The target was a PhoU domain-containing protein from Nitrospirota, possibly a single domain of it: MPAKTVKDIKKDIYLMLHKTQEMLDLTADAFMKSKPSKLDEAAEISKEIHRNEDDLTEALVKMAPGNSEARAMLTVPAHLEKIATSVERVIDQTRNRIREGMLFSDKAIRETDVLFKSGADIMKKAGDAIVTGSKASTDAVMVESDKMVRMAADFSTAHENRLVSGECSPKLSTTYLCILYAFEDLAWHSKETVRKMAAK

The starting binder was a 120-residue nanobody (VHH): QVQLVESGGGMVQPGGSLRLSCAASGFNFSNSLLSWVRRAPGKGPEWVSTIYSNGVATDYADSVKGRFTISRDNAKNTLYLQMNSLKPEDTALYYCAKVRGMKMIDYDYWGQGTQVTVSS

Co-folded model of the target and the binder:
């Protein structure tokens, strides 16, 4: 079996990010349509990502002696797995929302849709940064991830205000907040991924 | 329904050129990674080239570097392979393939192929 190169590792990372974008798109479709059929497909992608994380970590550990670029990437597969796990939490909350017939306010639905779109965009831009080495793509990931963290904080505050005013049911609070926290985690791990891939 | 239809193959002398096309439909072409894969007589599939969804990042097998150029036109949902300085060992059935999984050689859809024959 031919030895993997750093270029091969970057291709594998790109594919994992691309499939995570697909996970997000499937989950968003299920959430917006209140139909669970796409969630099983998204969960299968997640299983593939976890298997590939193990393989990728093993390859990097073997390469790291005598290869400083591989050494710098050692923790990237774990960050990719954490991104996938964050999306799994959104999948789980989407499934719960559909199963329980939870009626999110129009505001909460729009806020969640913004996060899905932003998350998919971050995955696309992260993939571009990995394969092109573009500073512009790396900077875009950093900026969009910081924006997502700020949006999640603002949406959490808006949710608190809706609870206090009686506009939002407390019954829905854990589901909504878990989605927000999952997107915060996705953003943080996306930044770490591109930061470590850009490091020397 | 996903369709990939290759065309542009034919017979050519060594040193000649051919341009292959792959018309795609039924999926989000502009968000997909696409590859050319070839199967020489009596051999298994061999990866030739991949183009990333951004259309700028490309990769080639060592055997074709400098001679083949992959490109895509997202407006026409078409993938291309410009093949120059063709050699007899390039004789194969050439397939357009959509990358599916976590590995560059994992494909979920294939065309029927277009035959390229390089002979004197």
């Amino acid at each position: 079996m031919p030895a993997k190169t750093v270029k091969d590792i970057k291709k594998d990372i790109y594919l994992m990010l691309h499939k995570t974008q697909e996970m997000l798109d499937l989950t968003a479709d299920a959430f917006m349509k209140s139909k669970p059929s796409k969630l099983d497909e998204a969960a299968e992608i997640s299983k593939e990502i976890h298997r590939n994380e193990d393989d990728l970590t093993e390859a990097l550990v073997k390469m790291a002696p005598g290869n400083s670029e591989a050494r710098a990437m050692l923790t990237v597969p774990a960050h990719l797995e954490k991104i996938a796990t964050s999306v799994e939490r959104v999948i789980d909350q989407t499934r719960n929302r559909i199963r329980e017939g939870m009626l999110f306010s129009d505001k909460a639905i729009r806020e969640t849709d913004v996060l899905f779109k932003s998350g998919a965009d971050i995955m696309k831009k992260a993939g571009d940064a990995i394969v092109t080495g573009s500073k512009a793509s790396t900077d875009a990931v950093m900026v969009e991830s910081d924006k997502m963290v700020r949006m999640a904080a603002d949406f959490s505050t808006a949710h608190e205000n809706r609870l206090v005013s009686g506009e939002c049911s407390p019954k829905l609070s854990t589901t909504y907040l878990c989605i927000l926290y999952a997107f915060e985690d996705l953003a943080w791990h996306s930044k770490e991924t591109v930061r470590k891939m850009a490091a020397k | 329904q996903v369709q990939l239809v290759e065309s542009g193959g034919g017979m050519v002398q060594p040193g000649g050129s051919l341009r292959l096309s792959c018309a795609a439909s039924g999926f989000n072409f502009s968000n997909s990674l696409l590859s050319w894969v070839r199967r020489a007589p009596g051999k298994g599939p061999e990866w030739v080239s991949t183009i990333y969804s951004n259309g700028v990042a490309t990769d080639y097998a060592d055997s074709v570097k400098g001679r083949f150029t992959i490109s895509r036109d997202n407006a026409k949902n078409t993938l291309y392979l410009q093949m120059n300085s063709l050699k007899p060992e390039d004789t194969a059935l050439y397939y357009c393939a959509k990358v599916r999984g976590m590995k560059m050689i994992d494909y979920d859809y294939w065309g029927q192929g277009t035959q390229v024959t390089v002979s004197s």

The site was almost entirely helical. It included the target's hydrophobic and aromatic residues Y14, L15, M16, I45, I49 and V131, along with the polar H18, Q21, N52 and T132. It also carried both kinds of charge, from the lysines K4, K7, K11, K19 and K124 and the acids D12, E48 and D128.

All structures and binding effects described here were predicted by computation, and none was measured experimentally. Residues are numbered sequentially along each chain, without an antibody numbering scheme. Each variant was built from and compared with the parent, meaning the best design up to that point.

The first variant combined L33W in CDR1 with G101Y and K103Q in CDR3, and it ranked lower than the starting design. The substitutions added two large aromatic rings and removed a positive charge. Neither nanobody could be placed reliably on the target, so no contact could account for the difference.

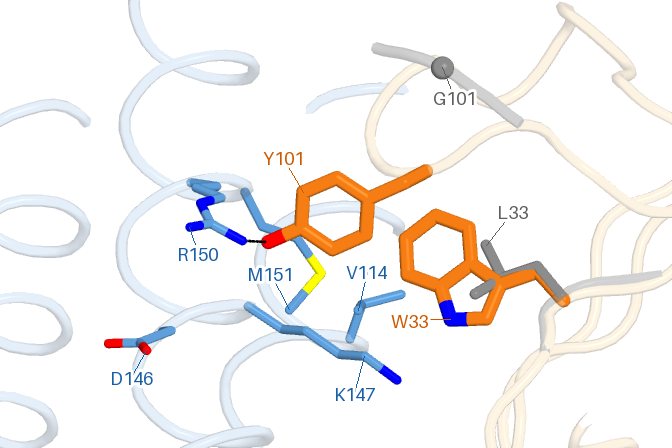
L33W and G101Y are shown near target V114, D146, K147, R150 and M151, with the parent laid onto the variant's pose, old side chains in gray, new ones in orange and target residues in blue. Here and below, any dashes link polar atoms that lie close in one sampled model; the text goes by what most predictions agree on, which may be fewer bonds.

With K103L and M104E in CDR3, predicted affinity was lower. The pair made the loop more negative and shifted a hydrophobic side chain by one position. The binding geometry was uncertain both before and after, leaving the cause unresolved.

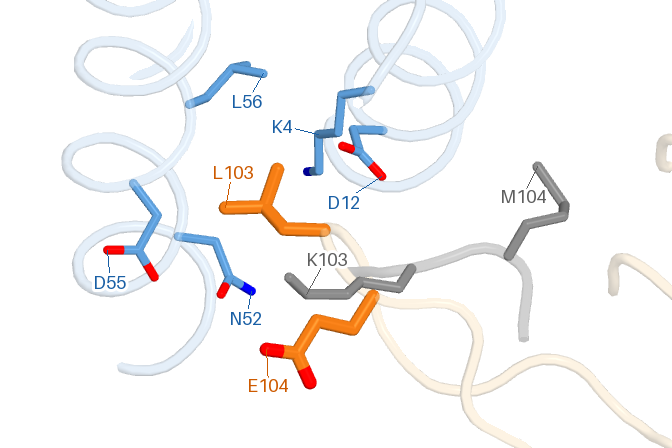
K103L and M104E are shown near target K4, D12, N52, D55 and L56, with the parent laid onto the variant's pose.

A variant carrying L33F in CDR1 with N54P and D59K in CDR2 came out behind in the prediction. It enlarged a hydrophobic side chain, constrained the backbone and reversed a charge. Again there was no dependable model of the complex to interpret, and the starting design remained the parent.

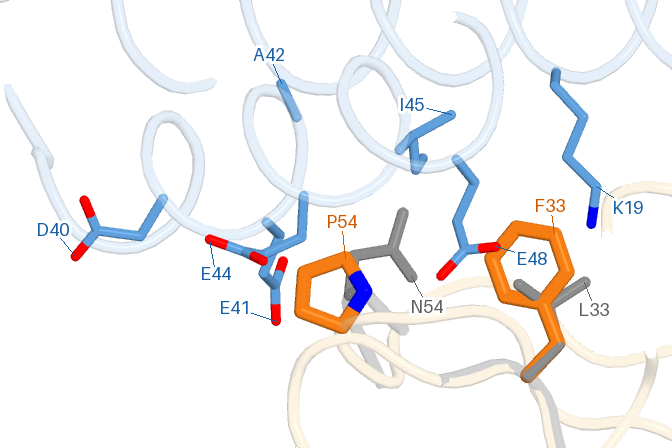
L33F and N54P are shown near target K19, E41, E44, I45 and E48, with the parent laid onto the variant's pose.

The single substitution N54E in CDR2 was expected to enhance affinity greatly. Whereas the parent had no well-defined position on the target, the variant did, and its new glutamate lay against target K124 and formed a salt bridge with it. Glutamate is longer than asparagine and negatively charged, so pairing with this lysine may have helped to settle the nanobody in one orientation. This variant became the parent.

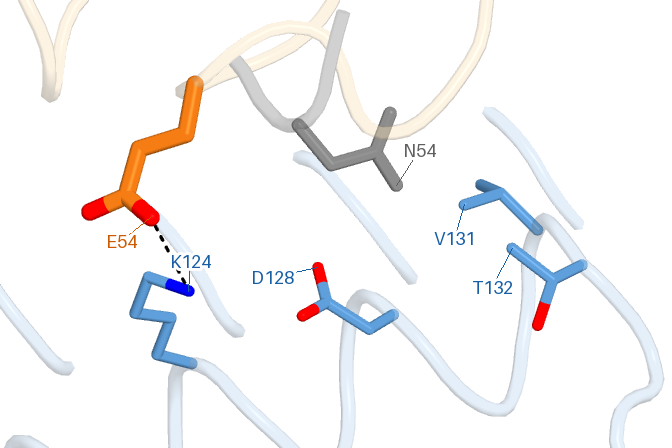
N54E is shown with target K124, D128, V131 and T132.

Introducing V99W and G101W together in CDR3 gave a much lower predicted affinity. In the parent, both V99 and G101 made only glancing contact with target L15. With two tryptophans in their place, the complex could no longer be modelled with confidence. The loop may have lacked room for the rings, although this variant did not separate their effects.

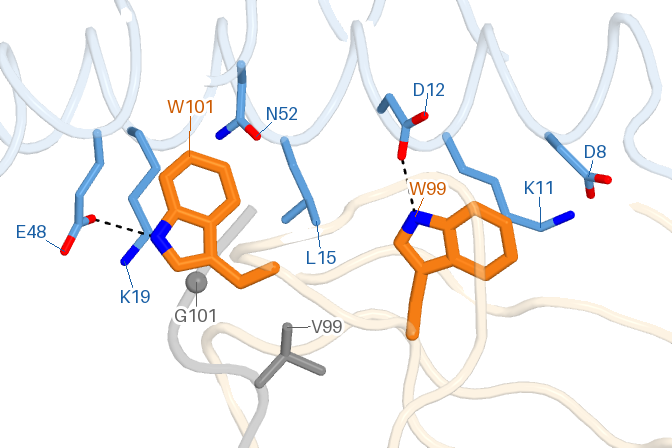
V99W and G101W are shown with target K11, D12, L15, K19, E48 and N52.

G101W on its own ranked far lower than the parent. The glycine had just grazed target L15, and replacing it was enough to leave the nanobody without a reliable placement. Glycine takes up little space and permits backbone angles that other residues disfavor, and either property may have mattered at this point in CDR3.

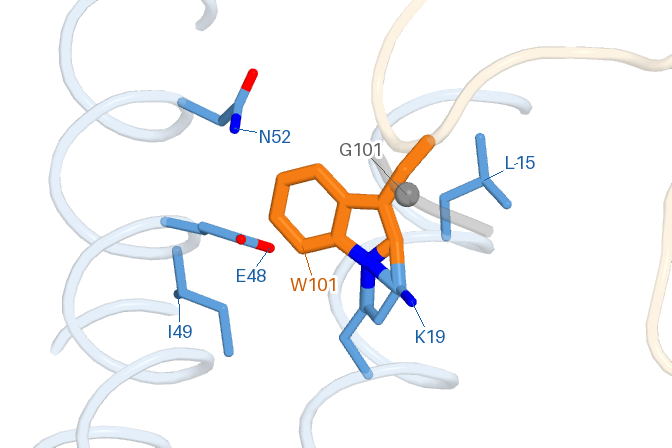
G101W is shown with target L15, K19, E48, I49 and N52.

The CDR2 substitutions S53W, V56R and A57R gave a variant that was predicted to bind much worse. In the parent, S53 formed a backbone hydrogen bond with target Y14, V56 rested against target D128, and A57 lightly touched target V131. Although an arginine might in principle have paired with D128, no credible binding mode emerged. Three large side chains may have crowded a loop that lay close to the target.

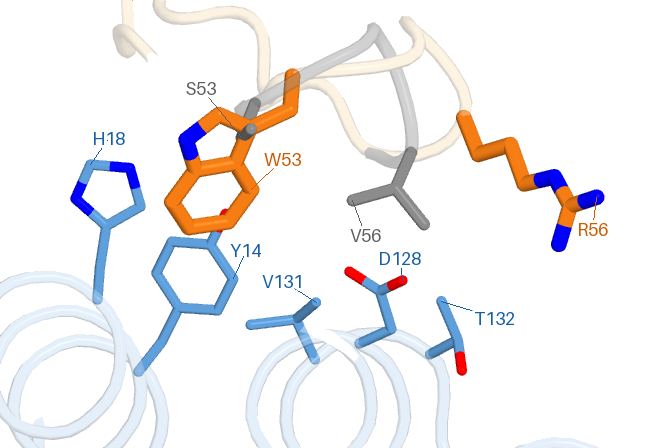
S53W and V56R are shown near target Y14, H18, D128, V131 and T132, with the variant laid onto the parent's pose.

Pairing S53A in CDR2 with K103E in CDR3 gave a higher predicted affinity. A53 kept the hydrogen bond to target Y14, a backbone interaction that did not need the serine hydroxyl. K103 had been close to the like-charged target K4, whereas E103 made only a marginal contact with target L15. Relief of that repulsion could have contributed, as could the smaller, less polar alanine, but neither substitution was tested alone. Both were carried forward.

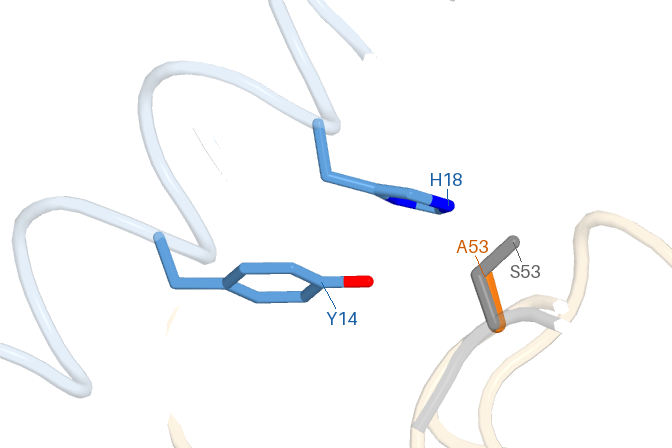
S53A is shown with target Y14 and H18.

N31Q, A53Y and R100D, one in each CDR, came out far behind in the prediction. The parent's residues at these positions made backbone hydrogen bonds with target H18, Y14 and K19, respectively, and N31 also hydrogen-bonded to target Q21. The variant's position on the target was uncertain. Backbone bonds require close approach, which added bulk or a reversed charge may have disturbed.

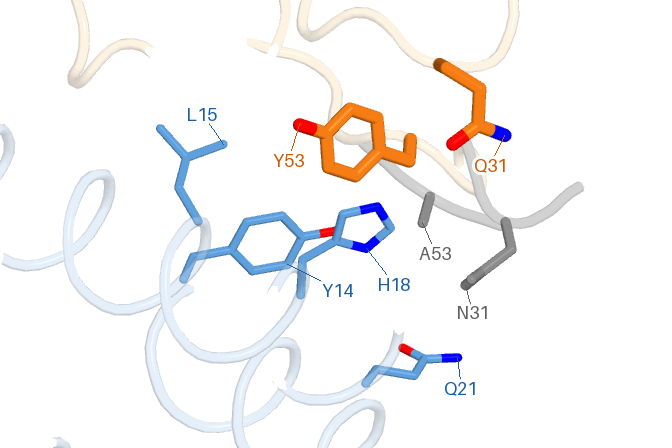
A53Y and N31Q are shown with target Y14, L15, H18 and Q21.

A variant with L33I in CDR1 and R100S and E103K in CDR3 was predicted to bind better. I33 sat against target Y14 and H18, as the leucine had, and S100 preserved the backbone hydrogen bond to target K19 while removing a positive charge near that lysine. The restored K103 was again close to target K4, but now also formed a salt bridge with target D12, suggesting that a lysine here was not simply a liability. The gain could not be assigned to any one substitution, and all three passed into the new parent.

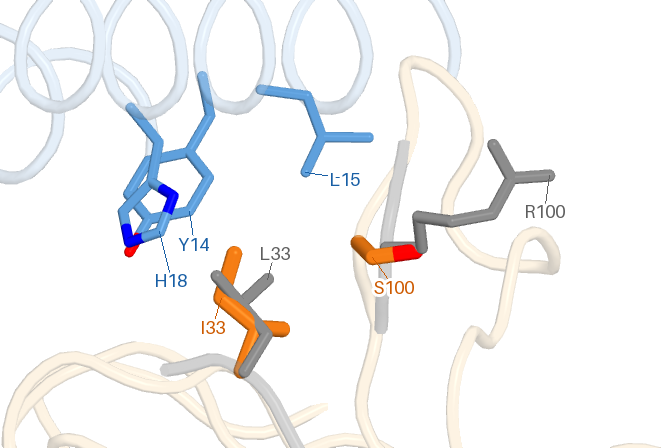
L33I and R100S are shown with target Y14, L15 and H18.

Together, Y52K and V56T in CDR2 and S100T in CDR3 were expected to reduce affinity sharply. Y52 had spanned target Y14 and V131, V56 had contacted target D128, and S100 had bonded through the backbone to target K19. No trustworthy complex was obtained for the variant. Exchanging an aromatic ring for a charge at a hydrophobic patch was a plausible cause, but the two threonines could not be excluded.

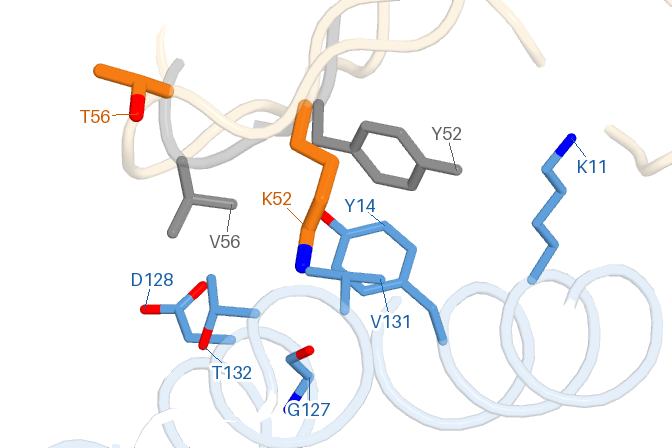
Y52K and V56T are shown near target K11, Y14, D128 and V131, with the variant laid onto the parent's pose.

The combination of I33A, Y52V and G101R ranked much lower. The parent's I33 and Y52 both pressed against target Y14, while G101 brushed target L15 and K19. The variant had no well-supported orientation. It may have suffered from losing nonpolar surface around Y14, from placing a long cationic side chain near K19, or from both.

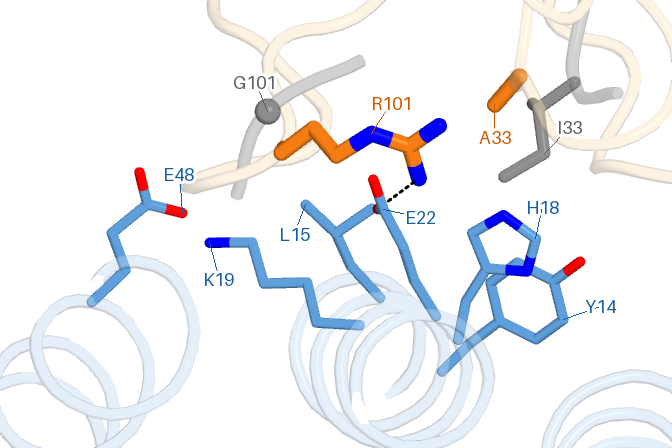
G101R and I33A are shown with target Y14, L15, H18, K19, E22 and E48.

With D59R in CDR2 and G101K in CDR3, predicted affinity was far lower. D59 had formed salt bridges with target K7 and K11, and G101 had lain at the edge of target L15 and K19. Both substitutions therefore put positive charge at positions that had faced lysines, and the modelled complex became unreliable. Repulsion was a reasonable explanation, though loss of the glycine may also have contributed.

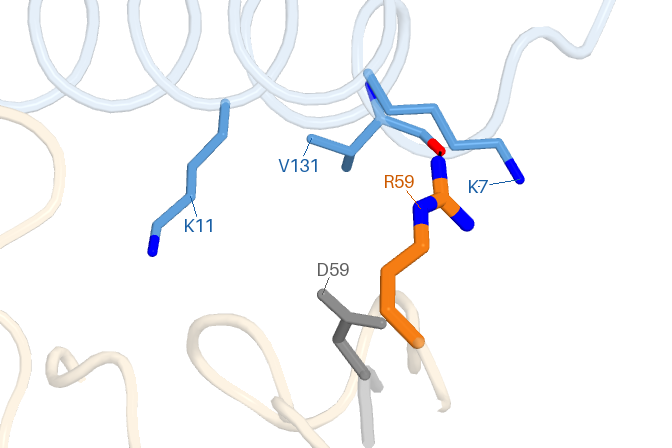
D59R is shown with target K7, K11 and V131.

A53P in CDR2 with M104L in CDR3 came out well behind the parent in the prediction, by a large margin. P53 lost the backbone hydrogen bond to target Y14 and only skimmed Y14 and H18, consistent with proline's rigid backbone and lack of an amide hydrogen. L104 kept the methionine's contacts with target K11 and L15 but no longer reached Y14. The salt bridge between binder K103 and target D12 also disappeared, so the changes extended beyond the substituted residues.

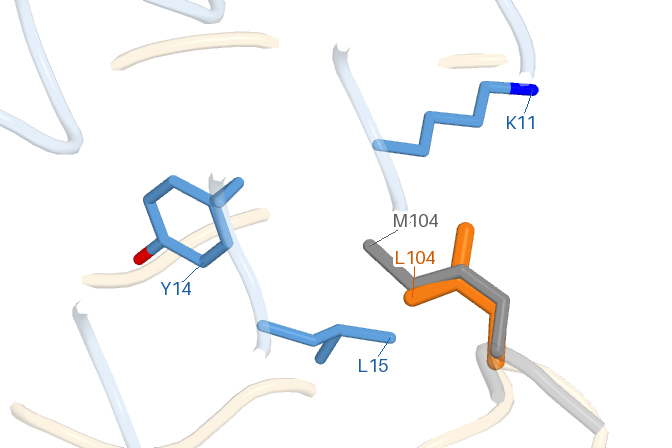
M104L is shown with target K11, Y14 and L15.

The variant bearing I33G and K103V was predicted to bind far worse. Glycine removed the side chain that had covered target Y14 and H18. Valine ended the like-charge encounter with target K4, but could not form a salt bridge with target D12. Since the variant could not be positioned with any certainty, the relative cost of these changes was unknown.

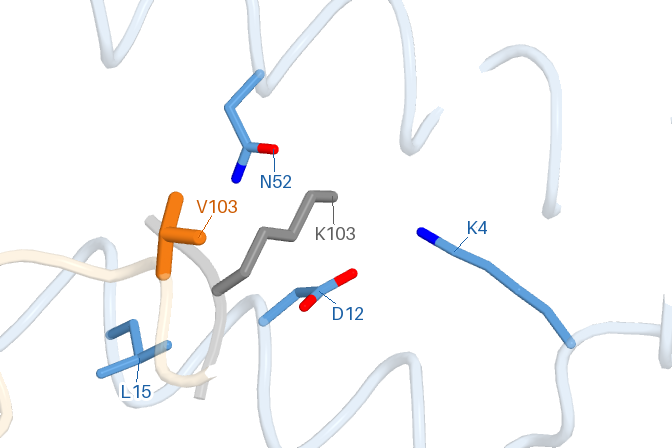
K103V is shown near target K4, D12, L15 and N52, with the variant laid onto the parent's pose.

V56Y, a single substitution in CDR2, ranked lower. The tyrosine lay against target D128 just as the valine had, so the contacts did not explain the decline. The compact valine may simply have fitted this surface better.

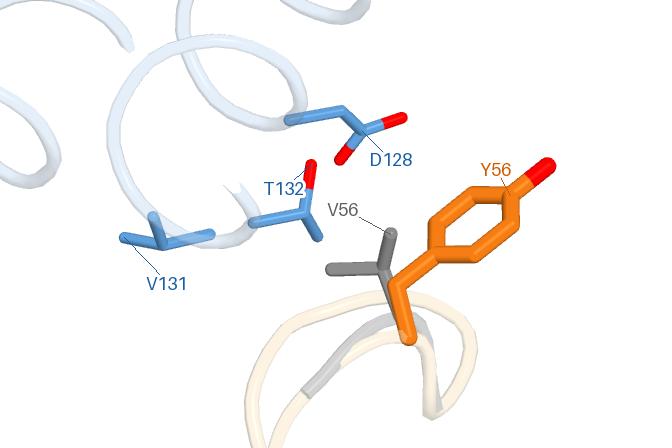
V56Y is shown with target D128, V131 and T132.

Combining I33F, Y52W and S100E was expected to reduce affinity greatly. The first two substitutions enlarged residues that shared target Y14 and also contacted target H18 and V131, respectively. The third introduced an acid where the backbone had bonded to target K19. The variant lacked a convincing binding mode, possibly because two larger rings could not both fit around Y14.

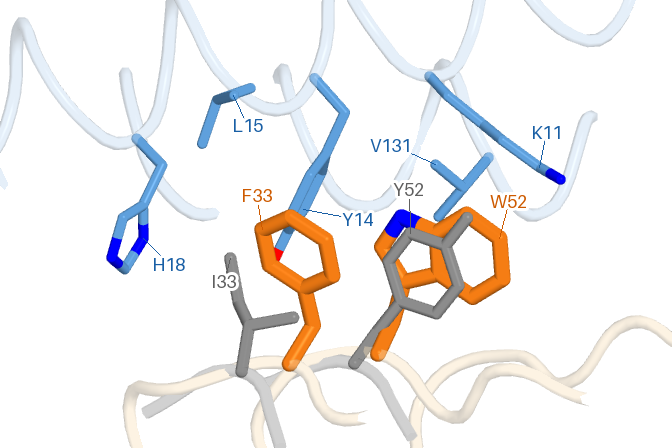
Y52W and I33F are shown with target K11, Y14, L15, H18 and V131.

The best design overall carried L33I, S53A, N54E and R100S, with position 103 returned to its original lysine. It ranked far higher than the starting design, and its interface was predicted with confidence.

Its sequence was: QVQLVESGGGMVQPGGSLRLSCAASGFNFSNSILSWVRRAPGKGPEWVSTIYAEGVATDYADSVKGRFTISRDNAKNTLYLQMNSLKPEDTALYYCAKVSGMKMIDYDYWGQGTQVTVSS

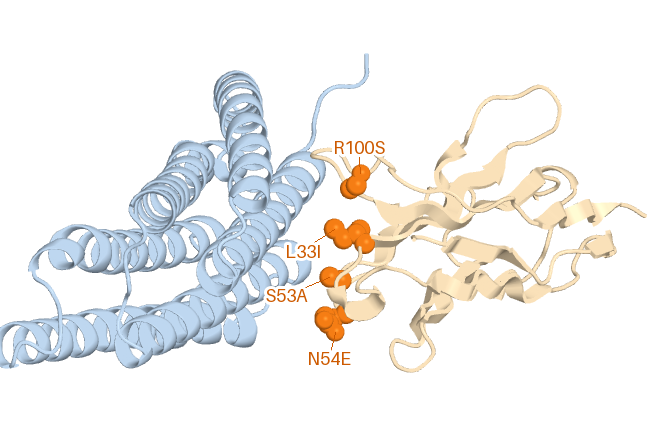
The final complex is shown with the target in pale blue, the binder in pale orange and the side chains that differ from the start as orange spheres.

Taken together, the predictions favored a binder that surrounded target Y14 with nonpolar side chains of suitable size: isoleucine at 33, tyrosine at 52 and methionine at 104. Binder M102, which was never varied, made further contacts with target M16, K19, E48, I49 and N52. The compact binder residues N31, A53 and S100 supported backbone hydrogen bonds to target H18, Y14 and K19, while V56 and A57 fitted against target D128 and V131.

The predictions also favored charges that complemented this lysine-rich site. Binder D59 paired with target K7 and K11, and binder K103 with target D12, although like charges persisted between K103 and target K4 and between framework K65 and target K7. Glutamate at 54 gave the only predicted gain traced to a single substitution, even though its salt bridge with target K124 was not among the final design's contacts.

The clearest changes to avoid were tryptophan in place of G101 and tyrosine in place of V56, each of which lowered predicted affinity on its own. Evidence from combined substitutions was less specific, but it argued for keeping glycine at 101 and against bulky residues or proline at 53, positive charge at 59, and either shrinking or enlarging the side chains at 33 and 52.